# Side-chain substitutions in a minibinder against a Proteus fimbrial operon regulator

A single tryptophan sits among the helices of the target, a fimbrial operon regulator from Proteus, or possibly one domain of it. The site around it combines aliphatic and aromatic side chains with scattered charges. The starting design was a 70-residue minibinder with two helices.

Target sequence: MNIDKNRGSDSLLLRKNIGNFIRESRIRKSLTGAQLGELLDVSQQQISRYENGITSINIETLDMILKLLDADWSEFYRKVLVVDIIKHKLKNSDSFPFYLRV

Starting binder: PEPEESEEERQRRRRRYRRILRRIFRRHAEAMDEQIRRAREAGDPELVRFLEQARARLVRDFELLIEILD

Structure prediction before any mutation:
């Protein structure tokens, strides 16, 4: 049985979550995809591919994007990894995430 | 043009980035361990189970993150 099937599905979801974070951060900075592309010296199409989770992004490029968008790795960690897990579990329990704010 | 960065220099820089991310992740994992400790002290086993499962998922997802950001 191929365990990588589950890793492939989780990897795709993680890329999508990374892309969503980039898009939301870009919108917060009032930048268009074209403007972000210019700052990164990539095409608007490449920005769209990052934001839709279609292509992989290396760690150096992601770090540069975070800096340009005034985001940090702690916010990235929280919004990309932690929030989705909490929302999924608490939707079936209390729908109240106050325990994680301690 | 100047020669491109060597493979050794590229790998050294990527190892440095990975160390930075692991440090950040470790701080967040330690915060979760504190939340688990508090849930145990409060006598809330359902919350303990949830937090322990969330922590295990986050460790796995962080390792995937490191792989896909290669």
């Amino acid at each position: 049985m191929n365990i990588d099937k589950n890793r492939g599905s989780d990897s795709l979801l993680l890329r999508k979550n990374i892309g969503n974070f980039i898009r939301e951060s870009r919108i917060r900075k009032s930048l268009t995809g074209a403007q972000l592309g210019e700052l990164l010296d990539v095409s608007q199409q490449q920005i769209s591919r990052y934001e839709n989770g279609i292509t992989s992004i290396n760690i150096e490029t992601l770090d540069m994007i975070l800096k340009l968008l005034d985001a940090d790795w702690s916010e990235f960690y929280r919004k990309v990894l932690v929030v989705d897990i909490i929302k999924h579990k608490l939707k079936n329990s209390d729908s109240f995430p106050f325990y994680l704010r301690v | 043009p100047e020669p491109e960065e060597s493979e050794e220099e590229r790998q050294r820089r990527r190892r440095r980035y990975r160390r930075i991310l692991r440090r950040i992740f470790r701080r967040h994992a330690e915060a979760m361990d504190e939340q688990i400790r508090r849930a145990r002290e409060a006598g809330d086993p359902e919350l303990v189970r949830f937090l322990e499962q969330a922590r295990a998922r986050l460790v796995r997802d962080f390792e995937l993150l490191i792989e896909i950001l290669d």

All structures and binding effects described here were computed by prediction, and none was measured in a laboratory.

In the starting model, the binder's first helix lay against target Ile59, Glu60, Trp73 and Tyr77. Its second helix ran from target Tyr99 past Ile85 and Leu14 to the loop holding Ile57 and Asn58. Each variant was built on the best design up to that point, called the template, and compared with it. Substitutions always refer to the binder.

## 1. Phe50Tyr

Phe50Tyr lowered computed binding. In the second helix, phenylalanine had rested against target Lys89. Tyrosine instead packed on target His88 and hydrogen-bonded to the backbone of Ile85. The new bond may not have repaid the loss of the lysine contact and the cost of taking a hydroxyl out of water.

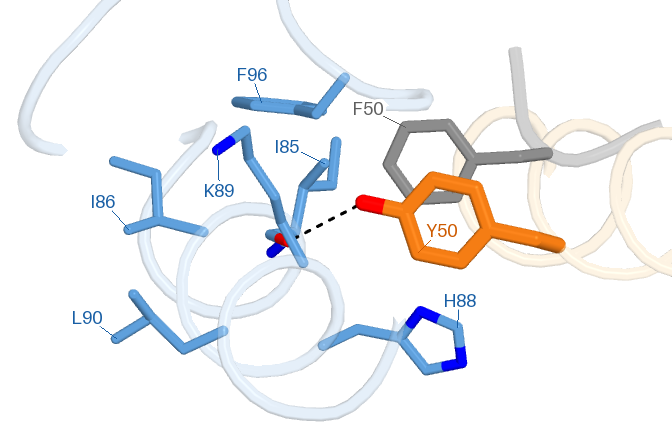
Phe50Tyr near target Ile85, His88 and Lys89, with the old side chain gray, the new one orange and target residues blue. These views use one predicted model apiece and draw its polar contacts as dashes; some don't hold up in repeat predictions, and the text doesn't count them.

## 2. Leu69Ser

Computed binding fell sharply with Leu69Ser. Near the end of the second helix, leucine had packed against target Ile57, Asn58, Ile59 and Leu62 while its backbone hydrogen-bonded to that of Ile59. The variant could not be placed reliably on the target. A small polar side chain probably left this largely hydrophobic patch uncovered.

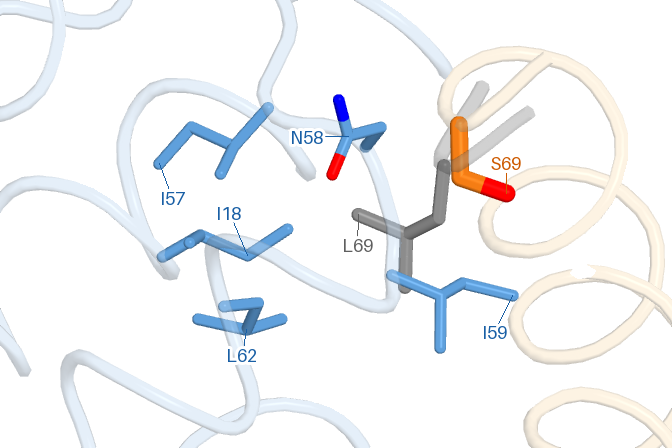
Leu69Ser with target Ile57, Asn58, Ile59 and Leu62.

## 3. Leu21Phe

With Leu21Phe, computed binding went down. This first-helix position touched target Ile59 and Trp73 with either side chain. Elsewhere, binder Arg13 lost its salt bridge to target Glu60, and binder Ile68 gained target Ser11. The larger ring may have shifted the binder slightly without finding any new partner of its own.

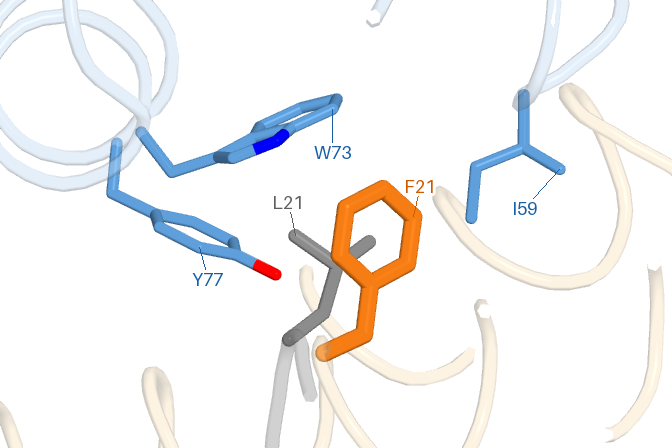
Leu21Phe with target Ile59, Trp73 and Tyr77.

## 4. Leu69Val

Leu69Val reduced computed binding, though less severely than serine had. The predicted arrangement was again too uncertain for contacts to be assigned. Valine is nonpolar but shorter than leucine and less suited to a helix, which suggests that the patch around target Ile59 and Leu62 needed reach as well as hydrophobicity.

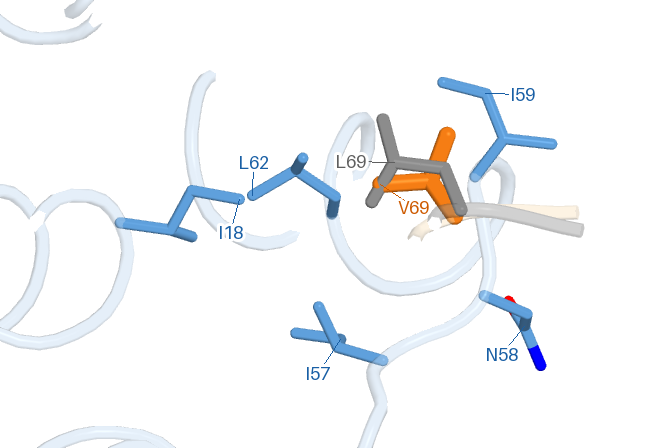
Leu69Val with target Ile18, Ile57, Ile59 and Leu62.

## 5. Leu64Pro

Leu64Pro produced a large drop in computed binding. Leucine had lain against target Arg7 and Asp10, and the proline variant gave no dependable model of the complex. Proline lacks the amide hydrogen that a helix needs, so it probably distorted the stretch that also presents binder Leu65, Ile68 and Leu69.

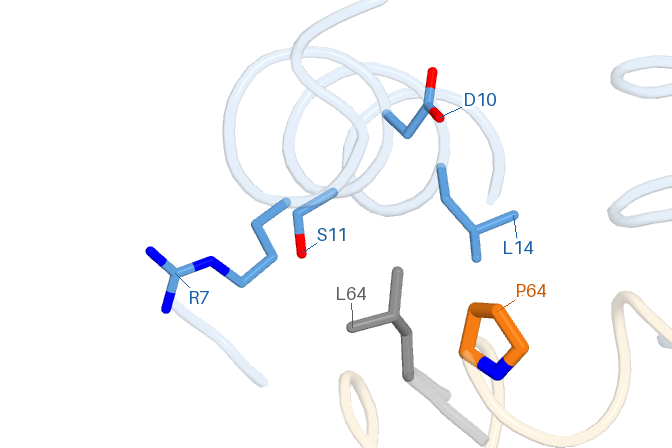
Leu64Pro with target Arg7, Asp10, Ser11 and Leu14.

## 6. Tyr17Val

Tyr17Val raised computed binding greatly, and the variant became the template. In the first helix, tyrosine had packed on target Ile59, Glu60 and Asp63. Valine kept Ile59 and Asp63 and exchanged Glu60 for Trp73.

Binder Arg10 and Arg14 now touched target Glu60, and Arg14 also met Ile59. The binder lost the Arg13 salt bridge to target Glu60, along with the packing of Leu21 on target Ile59 and of Leu58 on target Leu81. A compact nonpolar side chain may have let the helix settle more favorably beside the tryptophan.

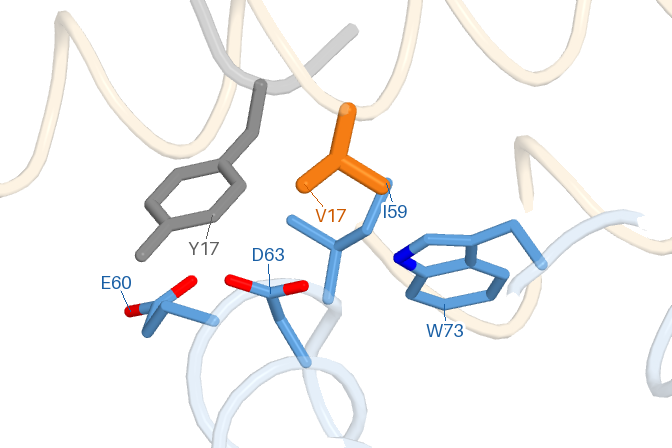
Tyr17Val with target Ile59, Glu60, Asp63 and Trp73.

## 7. Arg13Thr+Phe25Met

Arg13Thr+Phe25Met left computed binding about level, and the template was kept. Both positions lie in the first helix. Threonine still touched target Glu60 but gave up arginine's salt bridge with Asp63 and its proximity to the like-charged Lys67, changes that may have offset each other. Methionine packed on target Tyr77 as phenylalanine had. Binder His28, Gln35 and Phe62 each lost a contact, with no evident net cost.

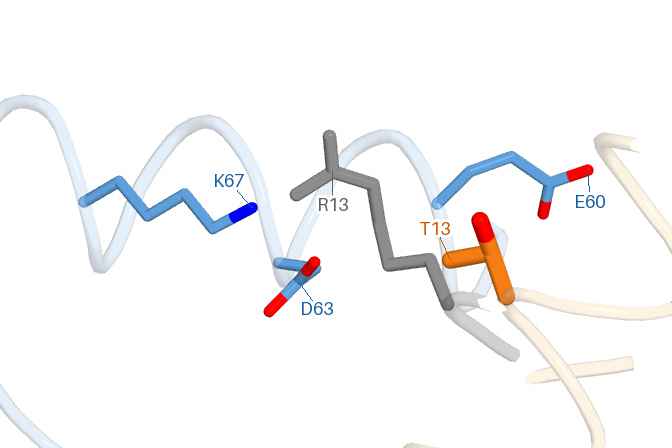
Arg13Thr with target Glu60, Asp63 and Lys67.

## 8. Arg10Leu+Leu65Phe

Computed binding declined with Arg10Leu+Leu65Phe. Position 10, in the first helix, still touched target Glu60 but no longer offered it a positive charge. Phe65, in the second, kept target Phe76 and Leu81 and traded Leu14 for Ile18. Binder His28 gained a hydrogen bond to target Tyr77, whereas binder Leu58 lost that residue and Gln35 lost target Phe98. Either the missing charge or the bulkier ring could have been responsible.

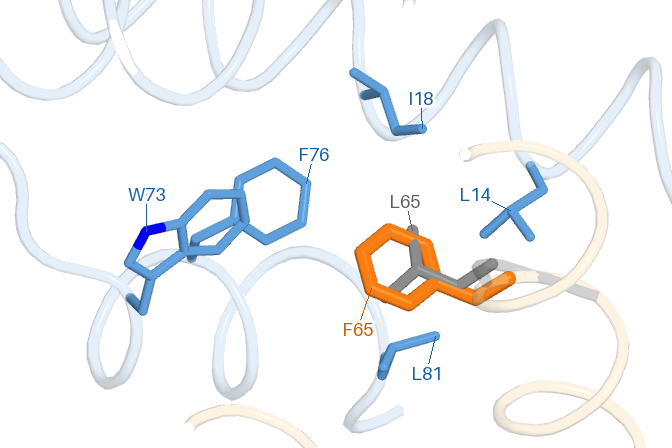
Leu65Phe with target Leu14, Ile18, Phe76 and Leu81.

## 9. His28Trp+Leu69Ala

His28Trp+Leu69Ala sent computed binding far down. In the first helix, tryptophan extended histidine's contacts with target Tyr77 and Val102 to Arg78, Val82 and Leu100. Alanine touched only target Ile59, losing Leu62 and the backbone hydrogen bond. Binder Arg14, Met32 and Gln35 also lost contacts. The earlier results at position 69 made alanine the likelier cause, although tryptophan was not tested alone.

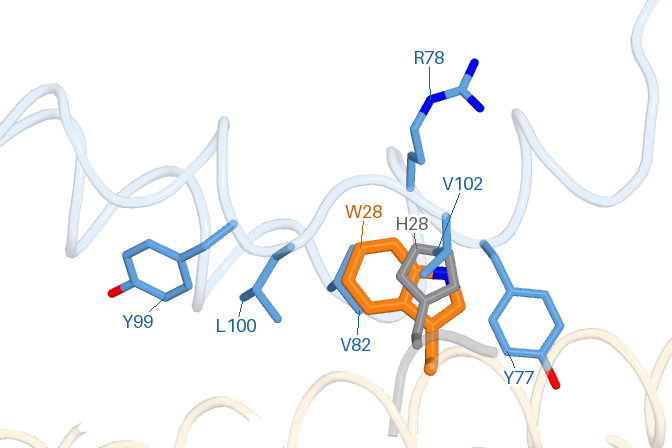
His28Trp with target Tyr77, Arg78, Val82, Leu100 and Val102.

## 10. Asp70Phe

Asp70Phe made no appreciable difference to computed binding and was not retained. The terminal aspartate had no stable partner. Phenylalanine reached target Ile59, while binder Ile68 lost target Arg15. Packing added at a potentially mobile chain end may have been worth little.

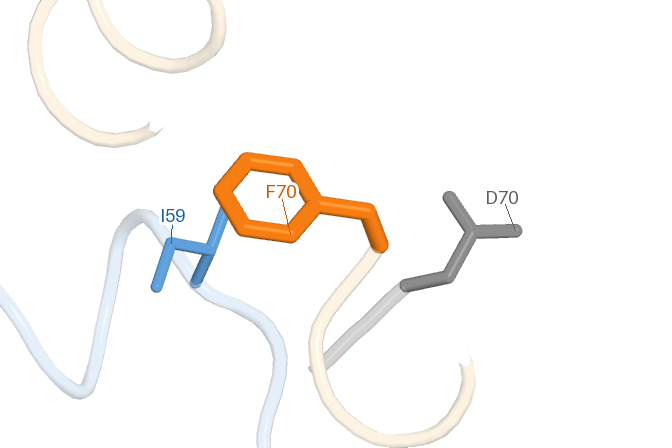
Asp70Phe with target Ile59.

## 11. Phe62Leu

Phe62Leu weakened computed binding. From the second helix, phenylalanine had packed against target Tyr77, whereas leucine only grazed Tyr77 and Leu81. Binder His28 also lost target Val102, and a new salt bridge between binder Arg16 and target Asp63 did not compensate. The broad aromatic ring probably filled this space better.

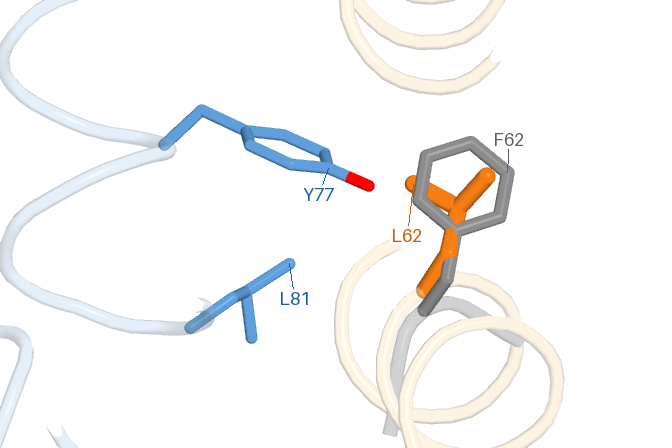
Phe62Leu with target Tyr77 and Leu81.

## 12. Arg14Ala

Computed binding went up with Arg14Ala, which joined Val17 in the template. This first-helix arginine had packed on target Ile59 and Glu60 and formed a salt bridge with the latter. Alanine scarcely reached either, and binder His28 gained target Tyr99. The contacts alone did not explain the gain. Alanine's preference for helices, or reduced repulsion within a run of arginines, may have contributed.

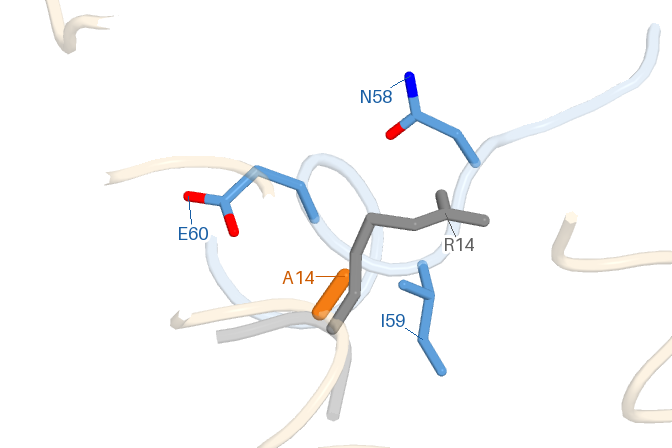
Arg14Ala with target Asn58, Ile59 and Glu60.

## 13. Phe25His+Arg57Glu

Phe25His+Arg57Glu increased computed binding, and both substitutions entered the template. Histidine preserved the packing on target Tyr77 and added a hydrogen bond to it. In the second helix, Arg57 had formed a salt bridge with target Asp84; glutamate paired with Lys89 instead and packed on Ile85.

Binder Gln53 also gained a hydrogen bond to target Lys89, while binder His28, Met32 and Gln35 lost contacts with target Phe98 or Tyr99. Well-matched polar partners plausibly outweighed those losses, but neither substitution could be credited separately.

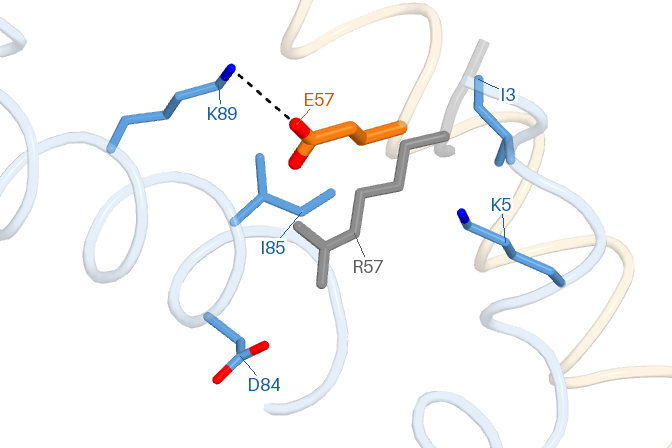
Arg57Glu with target Asp84, Ile85 and Lys89.

## 14. Arg13Val

Computed binding held steady with Arg13Val, so the template stood. In this background, arginine had no persistent contact with the target. Valine packed on target Glu60 and Asp63, and binder Arg10 also touched Glu60. A nonpolar group presumably gained little from lying against two acidic residues.

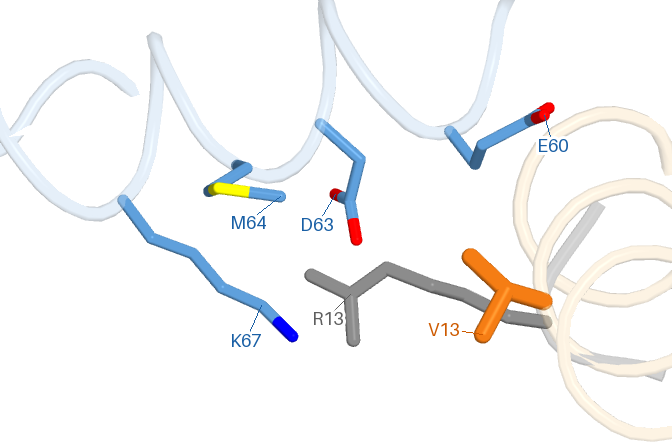
Arg13Val with target Glu60, Asp63, Met64 and Lys67.

## 15. His28Thr

His28Thr left computed binding essentially unchanged and was set aside. Threonine kept histidine's contact with target Tyr77 and added Val102, while binder Arg13 gained a hydrogen bond to the backbone of target Glu60. A small polar side chain appeared sufficient here, though the extra contacts brought no advantage.

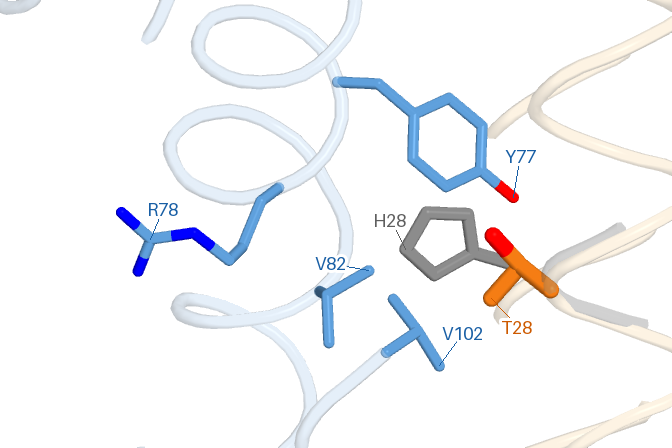
His28Thr with target Tyr77, Arg78, Val82 and Val102.

## 16. Glu46Thr

Glu46Thr was neutral for computed binding and was not carried forward. This second-helix glutamate had only brushed target Ser95, and threonine had no lasting partner. Binder Arg13 gained a contact with target Glu60. Position 46 seemed too peripheral for the lost charge to matter.

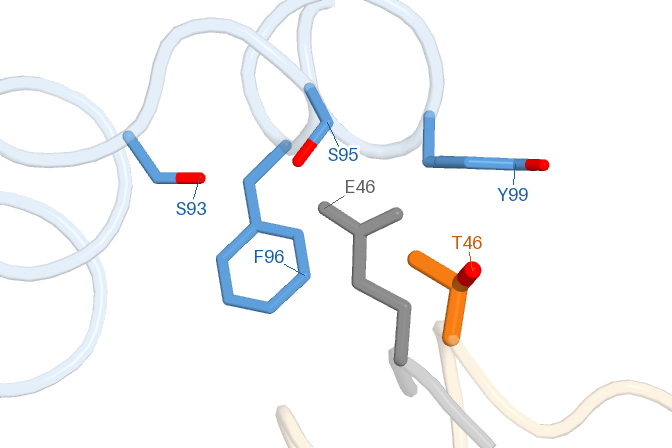
Glu46Thr with target Ser93, Ser95, Phe96 and Tyr99.

## 17. Glu2Val+Leu64Ile

Glu2Val+Leu64Ile gave about the same computed binding as the template, which remained in place. In the N-terminal loop, valine reached target Met64, where glutamate had made no regular contact. Ile64 kept target Ser11 and Leu14 but lost Arg7 and Asp10, and binder Leu65 lost target Leu14. Isoleucine probably preserved the helix in a way proline could not, although opposing effects of the two substitutions were possible.

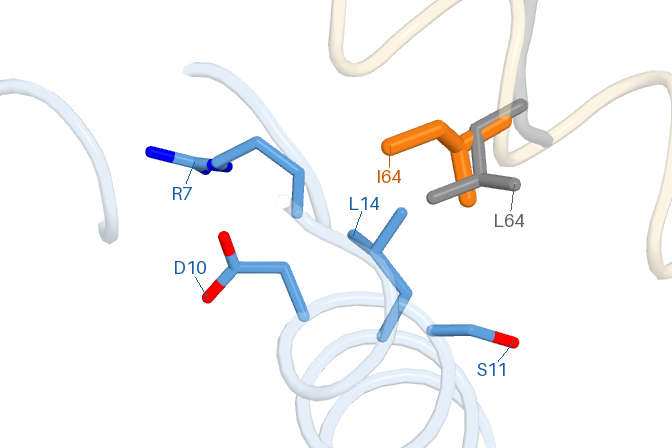
Leu64Ile with target Arg7, Asp10, Ser11 and Leu14.

## 18. Pro1Ser+His28Thr

Computed binding hardly moved with Pro1Ser+His28Thr, and neither substitution was adopted. Neither proline nor serine engaged the target consistently from the N-terminus. Thr28 packed on target Tyr77, this time without Val102, and binder Phe50 gained target Ile86. The result agreed with that for His28Thr alone.

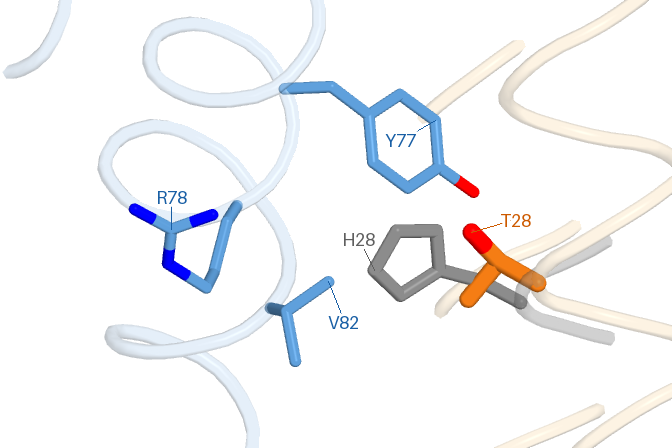
His28Thr with target Tyr77, Arg78 and Val82.

## The final design and what the predictions favor

The best design was variant 13, carrying Tyr17Val+Arg14Ala+Phe25His+Arg57Glu. Its computed binding was far above that of the starting design, and its interface was predicted with confidence.

Final binder: PEPEESEEERQRRARRVRRILRRIHRRHAEAMDEQIRRAREAGDPELVRFLEQARAELVRDFELLIEILD

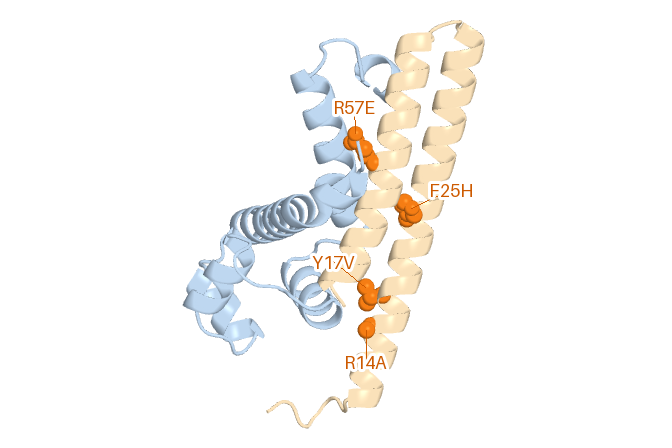
The final complex, with the target pale blue, the binder pale orange and side chains that differ from the start as orange spheres.

The predictions favored an intact second helix with a hydrophobic face. Binder Leu69 covered target Ile59 and Leu62 and made a backbone hydrogen bond, while binder Leu64, Leu65 and Ile68 gathered around target Leu14. Against target Tyr77 and Leu81, phenylalanine was preferred to leucine at binder position 62.

Around target Trp73, the models favored aliphatic side chains, with valine at binder position 17 and leucine at 21. Alanine was preferred to arginine at nearby position 14. Binder His25, hydrogen-bonded to target Tyr77, and Glu57, paired with target Lys89, were favored in combination. Binder positions 1, 13, 28, 46 and 70 accepted some change without benefit.

The predictions argued against shortening Leu69, placing proline at 64, using large aromatic residues at 17 or 21, and adding a hydroxyl to Phe50. Extra contacts or salt bridges did not by themselves ensure better computed binding.